User: The target is the antitoxin SocA-like Panacea domain-containing protein from Lactobacillaceae: MVPTEGALLADLQRYNPYFRQFTYSDTVADFVDTLTILQSLDAVDVAAYLHRTIKPRLTSFTLQKVLYFVYAEYLTKFGVPPFRANFVAFDNGPVEKDVYRLRKWQEHSLDDNYHFEEKVIGSPHEDLIPFITDVYAEYGEHFRDMNDEAQNLTHRPGTPWSEARQHGQNTPITETAIIERHRFEQI

The starting design is a 67-residue minibinder: SIEALMRRVAADIVAAVKRRAPGIETEVEPFTAPDGRPYFLAYTRDLDEPGAAEQPPSKYIIPMPKR

Predicted complex (target, then binder):
């Protein structure tokens, strides 16, 4: 949090160095918003959960497809995203950028990440656990067995990926596109 | 009194955190700066972070809410 009343806070910090360890929040609402961001679920949290709990272990490719379908199924069913994510239209389908960068440069970083469980168990989001299980039960074998372009659900005409690809490689896949077009990639 | 008002505001802040960010433990302490201005010192622990109990809390300072 960047301080917004720096002169006044700086005077207090100059008077007593103890206050140098405090972050300024301009309002109660900003303070609470900052904390809710720390508690919010992100794509890396969910990816780590999938990576650790699904057996046999998912490849990076299959992990991205499962992650995308959990996101898209939830978003279209409930009208709100289940976690923060930035999906982009890579050649082989939707790819979440933070998970992609993490797997590319820090291959084993998901093994010890339990943030999903820490944020979800005992919270209003706990229903996400059976939701993920159901999505994987419906689509998981398809994604593991997929060997050619004709079987790639996201590449069907009219899908969020197909629409994004009309605007170039690696174009963001928006929440609006998913809400409007995910039905074309469902089985 | 102003002290009673500040304690009530501190409790309201804790309640707002419990409602909006339930995984974060928060303690709020009223503080009057040397120039007389009221502030709230908030001490937070993100219970979802590994090792949170082993670390000092994150610290925030918040001015008295307007209206």
């Amino acid at each position: 949090m960047v301080p917004t009343e720096g002169a006044l806070l700086a005077d207090l910090q100059r008077y007593n160095p103890y206050f140098r360890q405090f972050t300024y929040s301009d309002t109660v609402a900003d303070f609470v918003d900052t904390l809710t961001i720390l508690q919010s679920l992100d794509a890396v949290d969910v990816a780590a959960y999938l990576h650790r709990t699904i057996k046999p272990r998912l490849t990076s490719f299959t992990l991205q497809k499962v992650l995308y379908f959990v996101y898209a199924e939830y978003l279209t069913k409930f009208g709100v995203p289940p976690f923060r994510a930035n999906f982009v239209a890579f050649d082989n389908g939707p790819v979440e950028k933070d998970v992609y960068r993490l797997r590319k440069w820090q291959e084993h970083s998901l093994d010890d990440n339990y943030h999903f469980e820490e944020k979800v168990i005992g919270s209003p989001h706990e229903d996400l656990i059976p939701f993920i299980t159901d999505v994987y039960a419906e689509y998981g074998e398809h994604f593991r067995d997929m060997n050619d372009e004709a079987q790639n659900l996201t590449h069907r005409p009219g899908t969020p990926w197909s629409e994004a690809r009309q605007h170039g490689q690696n174009t963001p896949i928006t929440e609006t596109a998913i809400i409007e077009r995910h039905r074309f990639e469902q089985i | 009194s102003i002290e009673a008002l500040m304690r009530r505001v501190a409790a309201d802040i804790v309640a707002a955190v419990k409602r909006r960010a339930p995984g974060i433990e928060t303690e709020v302490e009223p503080f009057t700066a040397p120039d007389g201005r009221p502030y709230f010192l908030a001490y937070t622990r993100d219970l979802d972070e590994p090792g949170a109990a082993e670390q000092p809390p994150s610290k925030y300072i918040i001015p008295m809410p307007k209206r």

Where does it sit?

Model: Its helix and sheet cover a largely hydrophobic target surface that includes F19, F22, V28, F31 and L35. Binder K59 and I61 pair backbone to backbone with target T23 and S25. All structures and effects on binding here are a model's predictions, and none is measured.

User: The first step is Y39F, in the binder's second strand, where tyrosine grazes target L8. Does it tend to improve or spoil binding?

Model: Neither, by prediction. Phenylalanine rests against target E5 and L8, but the hydroxyl seems to matter little. Y39 stays.

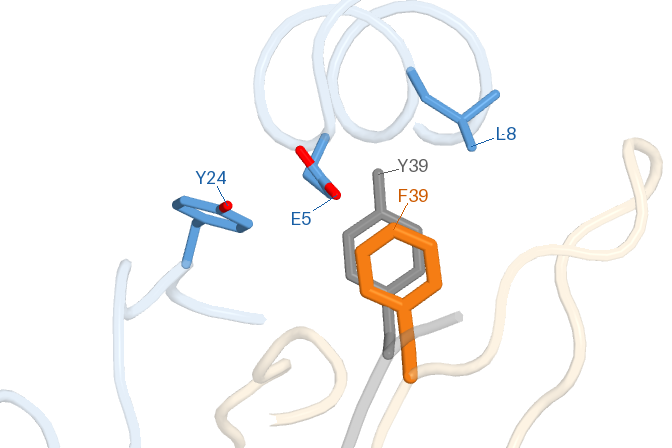
Y39F near target E5, L8 and Y24, with the old side chain gray, the new one orange and target residues blue. Dashes in these pictures mark polar contacts in a single prediction; the description keeps to bonds found in a majority of the models.

User: Binder A21, just past the helix, lies against target L35, T36 and Q39. Say whether A21F raises binding.

Model: It doesn't; predicted binding falls sharply, and the model finds no reliable placement. The ring probably cannot fit where a methyl group sits.

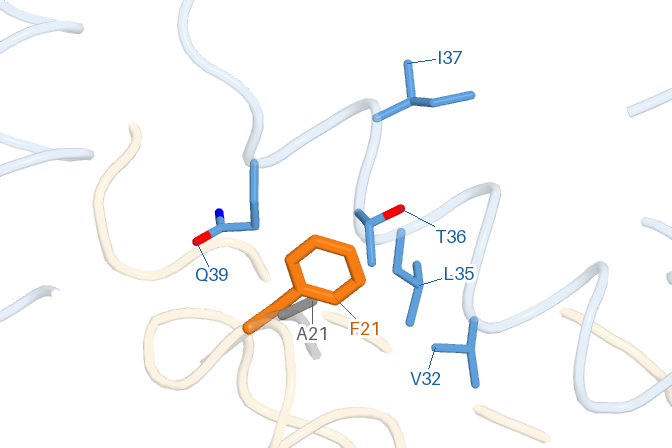
A21F overlaid on the earlier pose, near target L35, T36 and Q39.

User: Next door, binder P22 only brushes target Q39. Should I expect P22A to boost binding?

Model: No, expect no change. Alanine brushes Q39 too. Elsewhere a salt bridge forms and a hydrogen bond goes, and proline's rigidity appears dispensable.

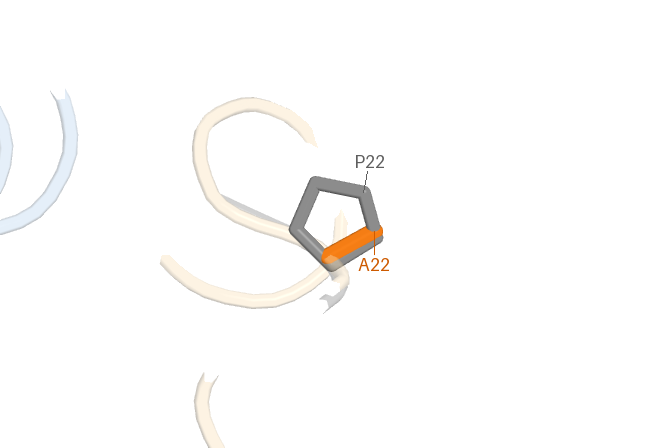
P22A, with the old binder overlaid on the new pose.

User: In the third strand, binder I62 contacts target T27, V28 and F31. Does I62W help or hurt?

Model: It hurts badly in the prediction, leaving no trustworthy complex. Tryptophan is likely too bulky and may pry the neighboring backbone pairing apart.

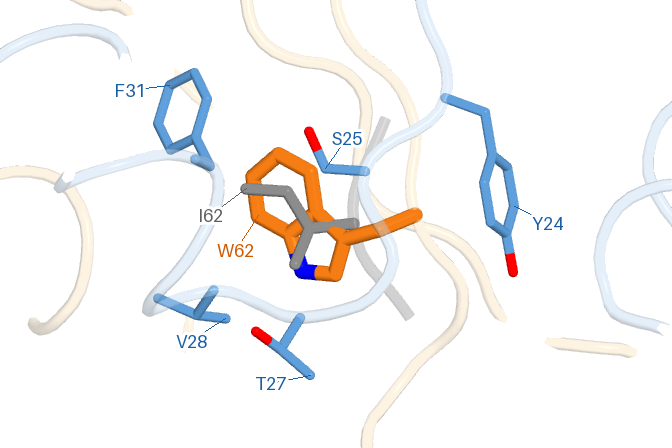
I62W among target T27, V28 and F31.

User: Binder R37, in the second strand, leans on target L8. Does R37F raise binding?

Model: It doesn't; computed binding is flat. The ring meets target E5 and L8, perhaps just replacing the packing of arginine's long stem.

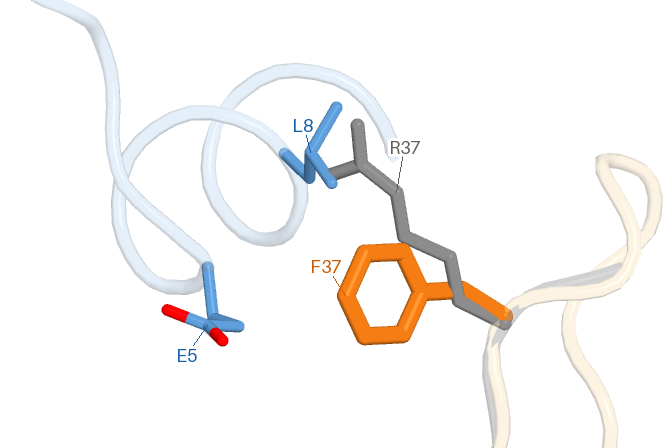
R37F near target E5 and L8, with the old binder overlaid on the new pose.

User: On the helix, binder A16 hardly reaches target V32. Should I expect a boost from A16F?

Model: No, expect a decline, with the binder's position becoming uncertain. The gap beside V32 is probably too narrow for a ring.

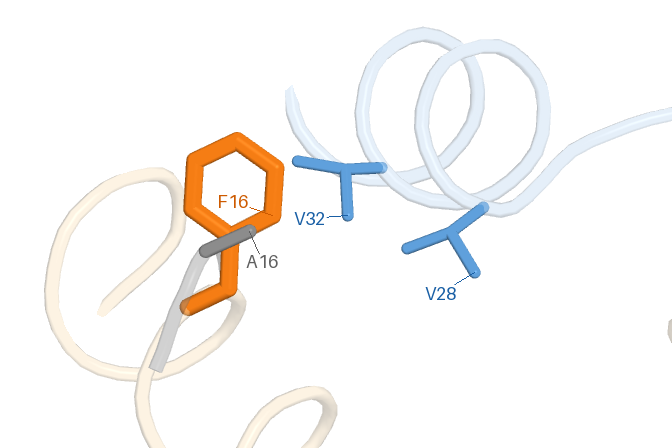
A16F facing target V28 and V32.

User: Binder loop residue E49 makes slight contact with target H115. Does E49Q improve or spoil binding?

Model: It improves predicted binding and becomes the current lead. Q49 lies against target R84 and hydrogen-bonds to the A85 backbone. Binder D46 and D48 trade hydrogen bonds with target Q39 for salt bridges with R84, and binder Q55 reaches target E175. Removing one charge from this acidic loop may let it settle differently, helped by an amide that can donate hydrogen bonds.

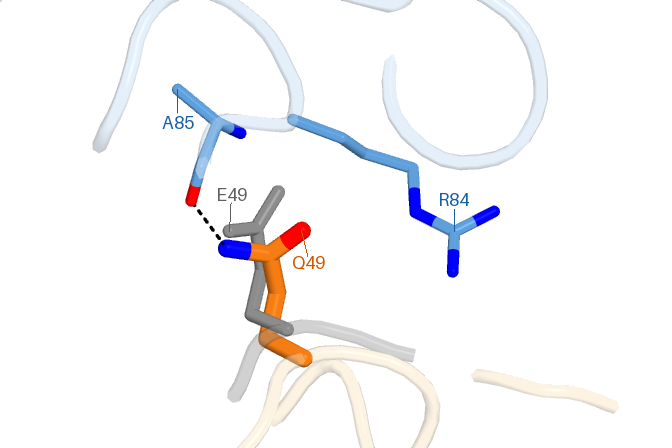
E49Q near target R84 and A85, with the old binder overlaid on the new pose.

User: Binder L41, in the second strand, touches target F19 and F22. Say whether L41F raises binding over that lead.

Model: It doesn't; the model has it lower. The ring keeps both partners, but binder I62 loses target T27. Extra bulk may nudge the sheet out of place.

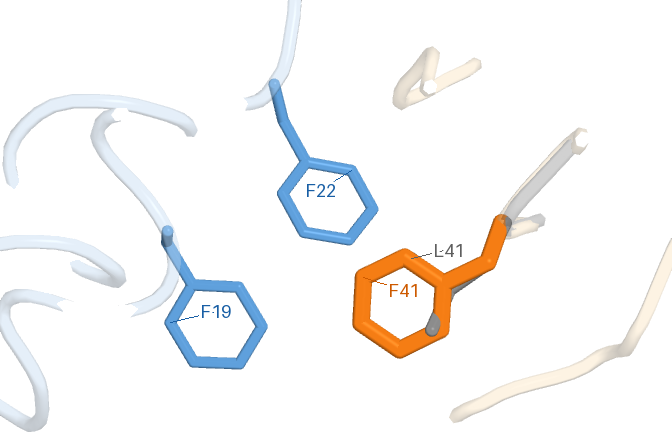
L41F against target F19 and F22.

User: In adjacent binder strands, A42 touches target F31 and S58 touches target V80. Should I expect A42Y/S58A to boost binding?

Model: No, expect a steep decline and no dependable docking. Tyrosine crowding target F31 is plausible, but neither swap is tested alone, so the blame cannot be assigned.

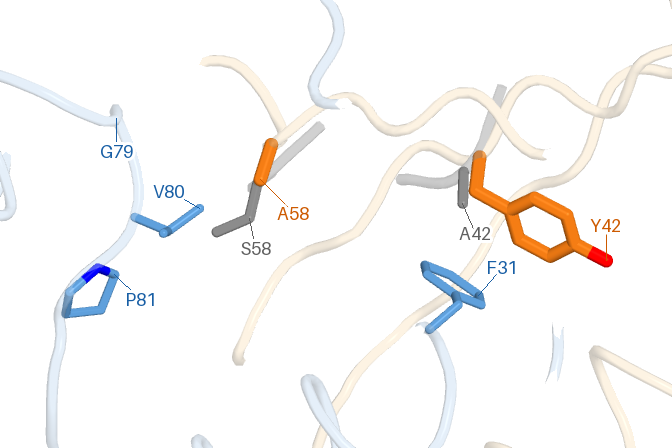
A42Y/S58A near target F31 and V80.

User: Binder loop residue D48 now holds target R84 through a salt bridge, packing and a backbone hydrogen bond. Is D48A better or worse?

Model: Seemingly neither, in the model, although alanine scarcely reaches R84. Binder D46 may be enough of a partner for that arginine. D48 stays.

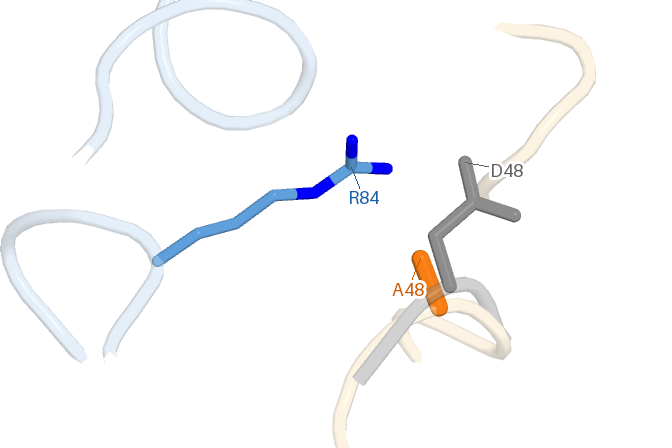
D48A beside target R84.

User: Binder I24, in the first strand, rests on target L35. Does I24F raise binding?

Model: It does in the prediction, making this the current lead. The ring spans target L35, L38 and Q39, apparently covering surface that isoleucine leaves open. Binder A16 also settles onto target V32, and binder Y43 hydrogen-bonds to target Y18.

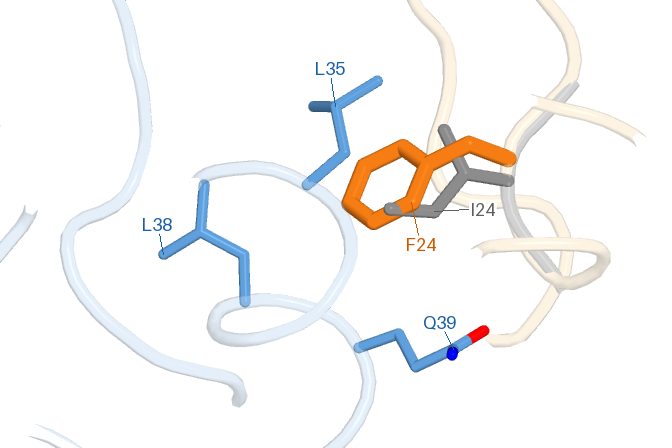
I24F against target L35, L38 and Q39.

User: Binder Y60, in the third strand, contacts target T23, F31, L35 and V80. Should I expect a boost from Y60M?

Model: No, expect a large drop. Methionine retains only F31, while binder T44 and S58 lose target F31 and V80, respectively. A thin, flexible chain probably cannot fill the space of the broad ring.

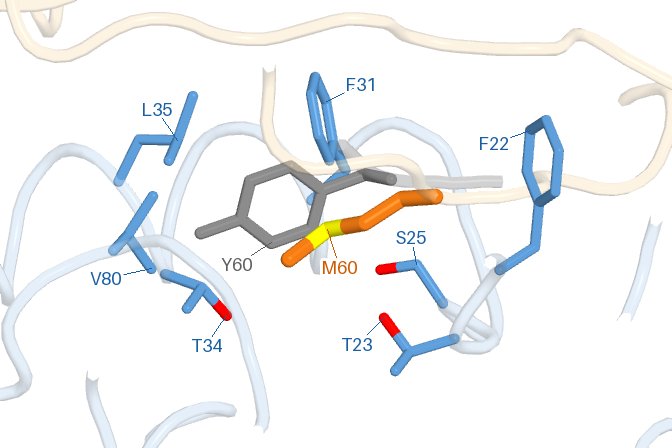
Y60M among target T23, F31, L35 and V80.

User: Binder loop residue G23 hydrogen-bonds to target Q39 through its backbone. Does G23T improve or spoil binding?

Model: It is predicted to improve it, and joins the current lead. Threonine keeps that bond and adds side-chain packing on Q39. It may also steady a loop that glycine leaves flexible.

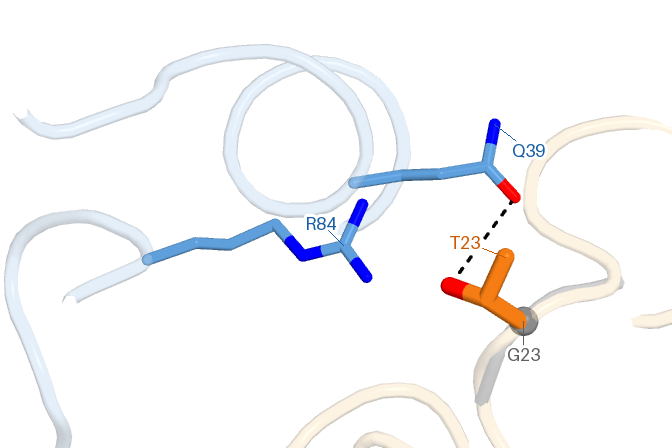
G23T near target Q39 and R84.

User: Binder D46, ending the second strand, forms a salt bridge with target R84. Say whether D46N raises binding.

Model: It doesn't; modelled binding is level, so D46 stays. Asparagine only skims target L38, Q39 and R84, and binder D48 loses its salt bridge too. New contacts may compensate, including binder Q49 with target Y71 and binder P50 with target N86.

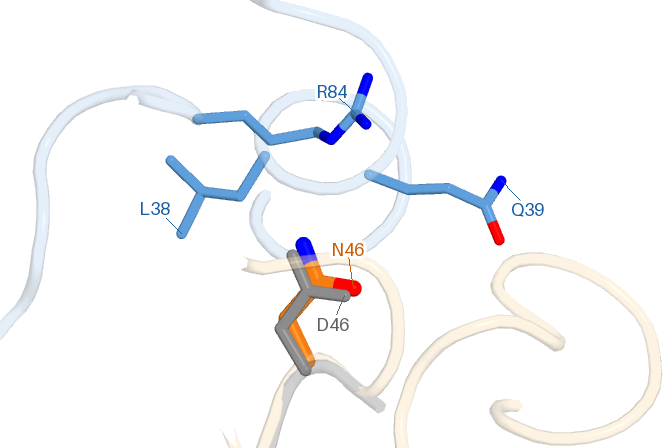
D46N near target L38, Q39 and R84.

User: The binder's own F31, in the first strand, touches target F19. Its loop residue Q55 lies against target E175 and hydrogen-bonds to that backbone. Should I expect F31I/Q55N to boost binding?

Model: Yes, a boost is predicted, and the pair enters the current lead. I31 keeps F19, N55 packs and hydrogen-bonds with E175, and binder A33 and P34 reach target L12. Shorter side chains may allow closer seating, though neither swap can be credited alone.

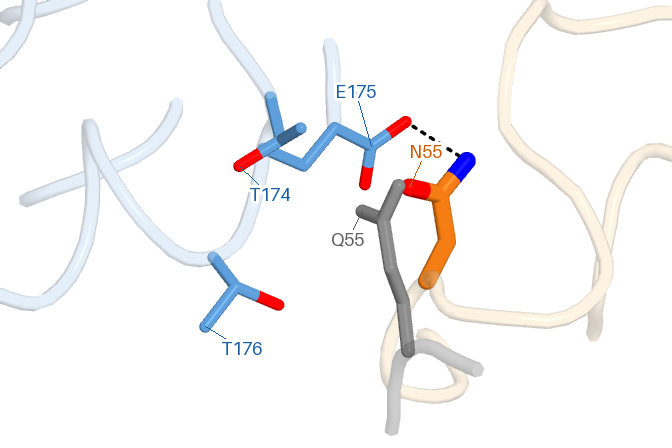
Q55N near target T174, E175 and T176.

User: In this lead, binder Y60 still contacts target T23, F31, L35 and V80. Does Y60M help or hurt here?

Model: Predicted binding falls again, though less steeply. Methionine keeps F31 and V80 but gives up T23 and L35, and the binder's I31, A33 and P34 slip off target F19 and L12. Both results suggest that the ring helps seat the whole sheet.

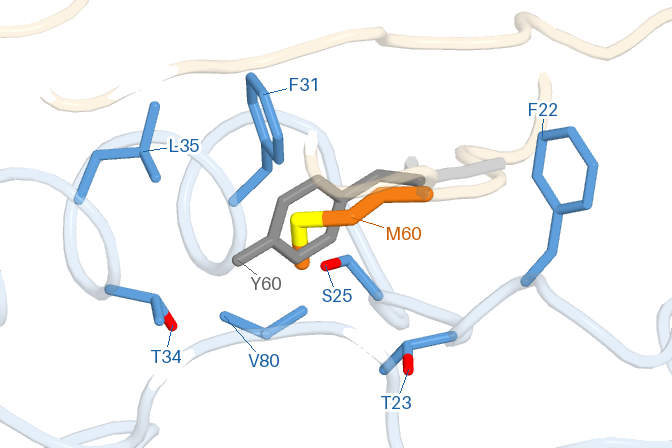
Y60M with target T23, F31, L35 and V80.

User: Which design is best overall?

Model: The one carrying G23T/I24F/F31I/E49Q/Q55N, which is predicted to bind far better than the start, with a confidently modelled interface: SIEALMRRVAADIVAAVKRRAPTFETEVEPITAPDGRPYFLAYTRDLDQPGAAENPPSKYIIPMPKR

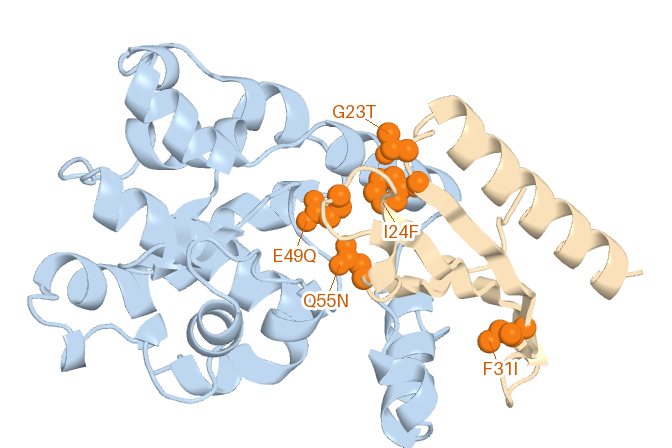
The final complex, with the target pale blue, the binder pale orange and the side chains that differ from the start as orange spheres.

User: What does this target want from a binder?

Model: The predictions favor a closely fitted hydrophobic face over target V28, F31 and L35, beside the backbone pairing of binder K59 and I61 with target T23 and S25. Within that face, they favor tyrosine at binder position 60, isoleucine at 62, leucine at 41 and small residues at 16 and 21. Phenylalanine suits 24, where it can reach target L38 and Q39.

Around the edge, they favor threonine at binder position 23 and a neutral amide at 49, with I31 and N55 supported only as a pair. The salt bridges to target R84 appear replaceable, and the swaps at binder 22, 37 and 39 make little difference.

They argue against methionine at binder 60, against A42Y/S58A together, and against bulky aromatics at 16, 21, 41 and 62, where there seems to be no room to spare.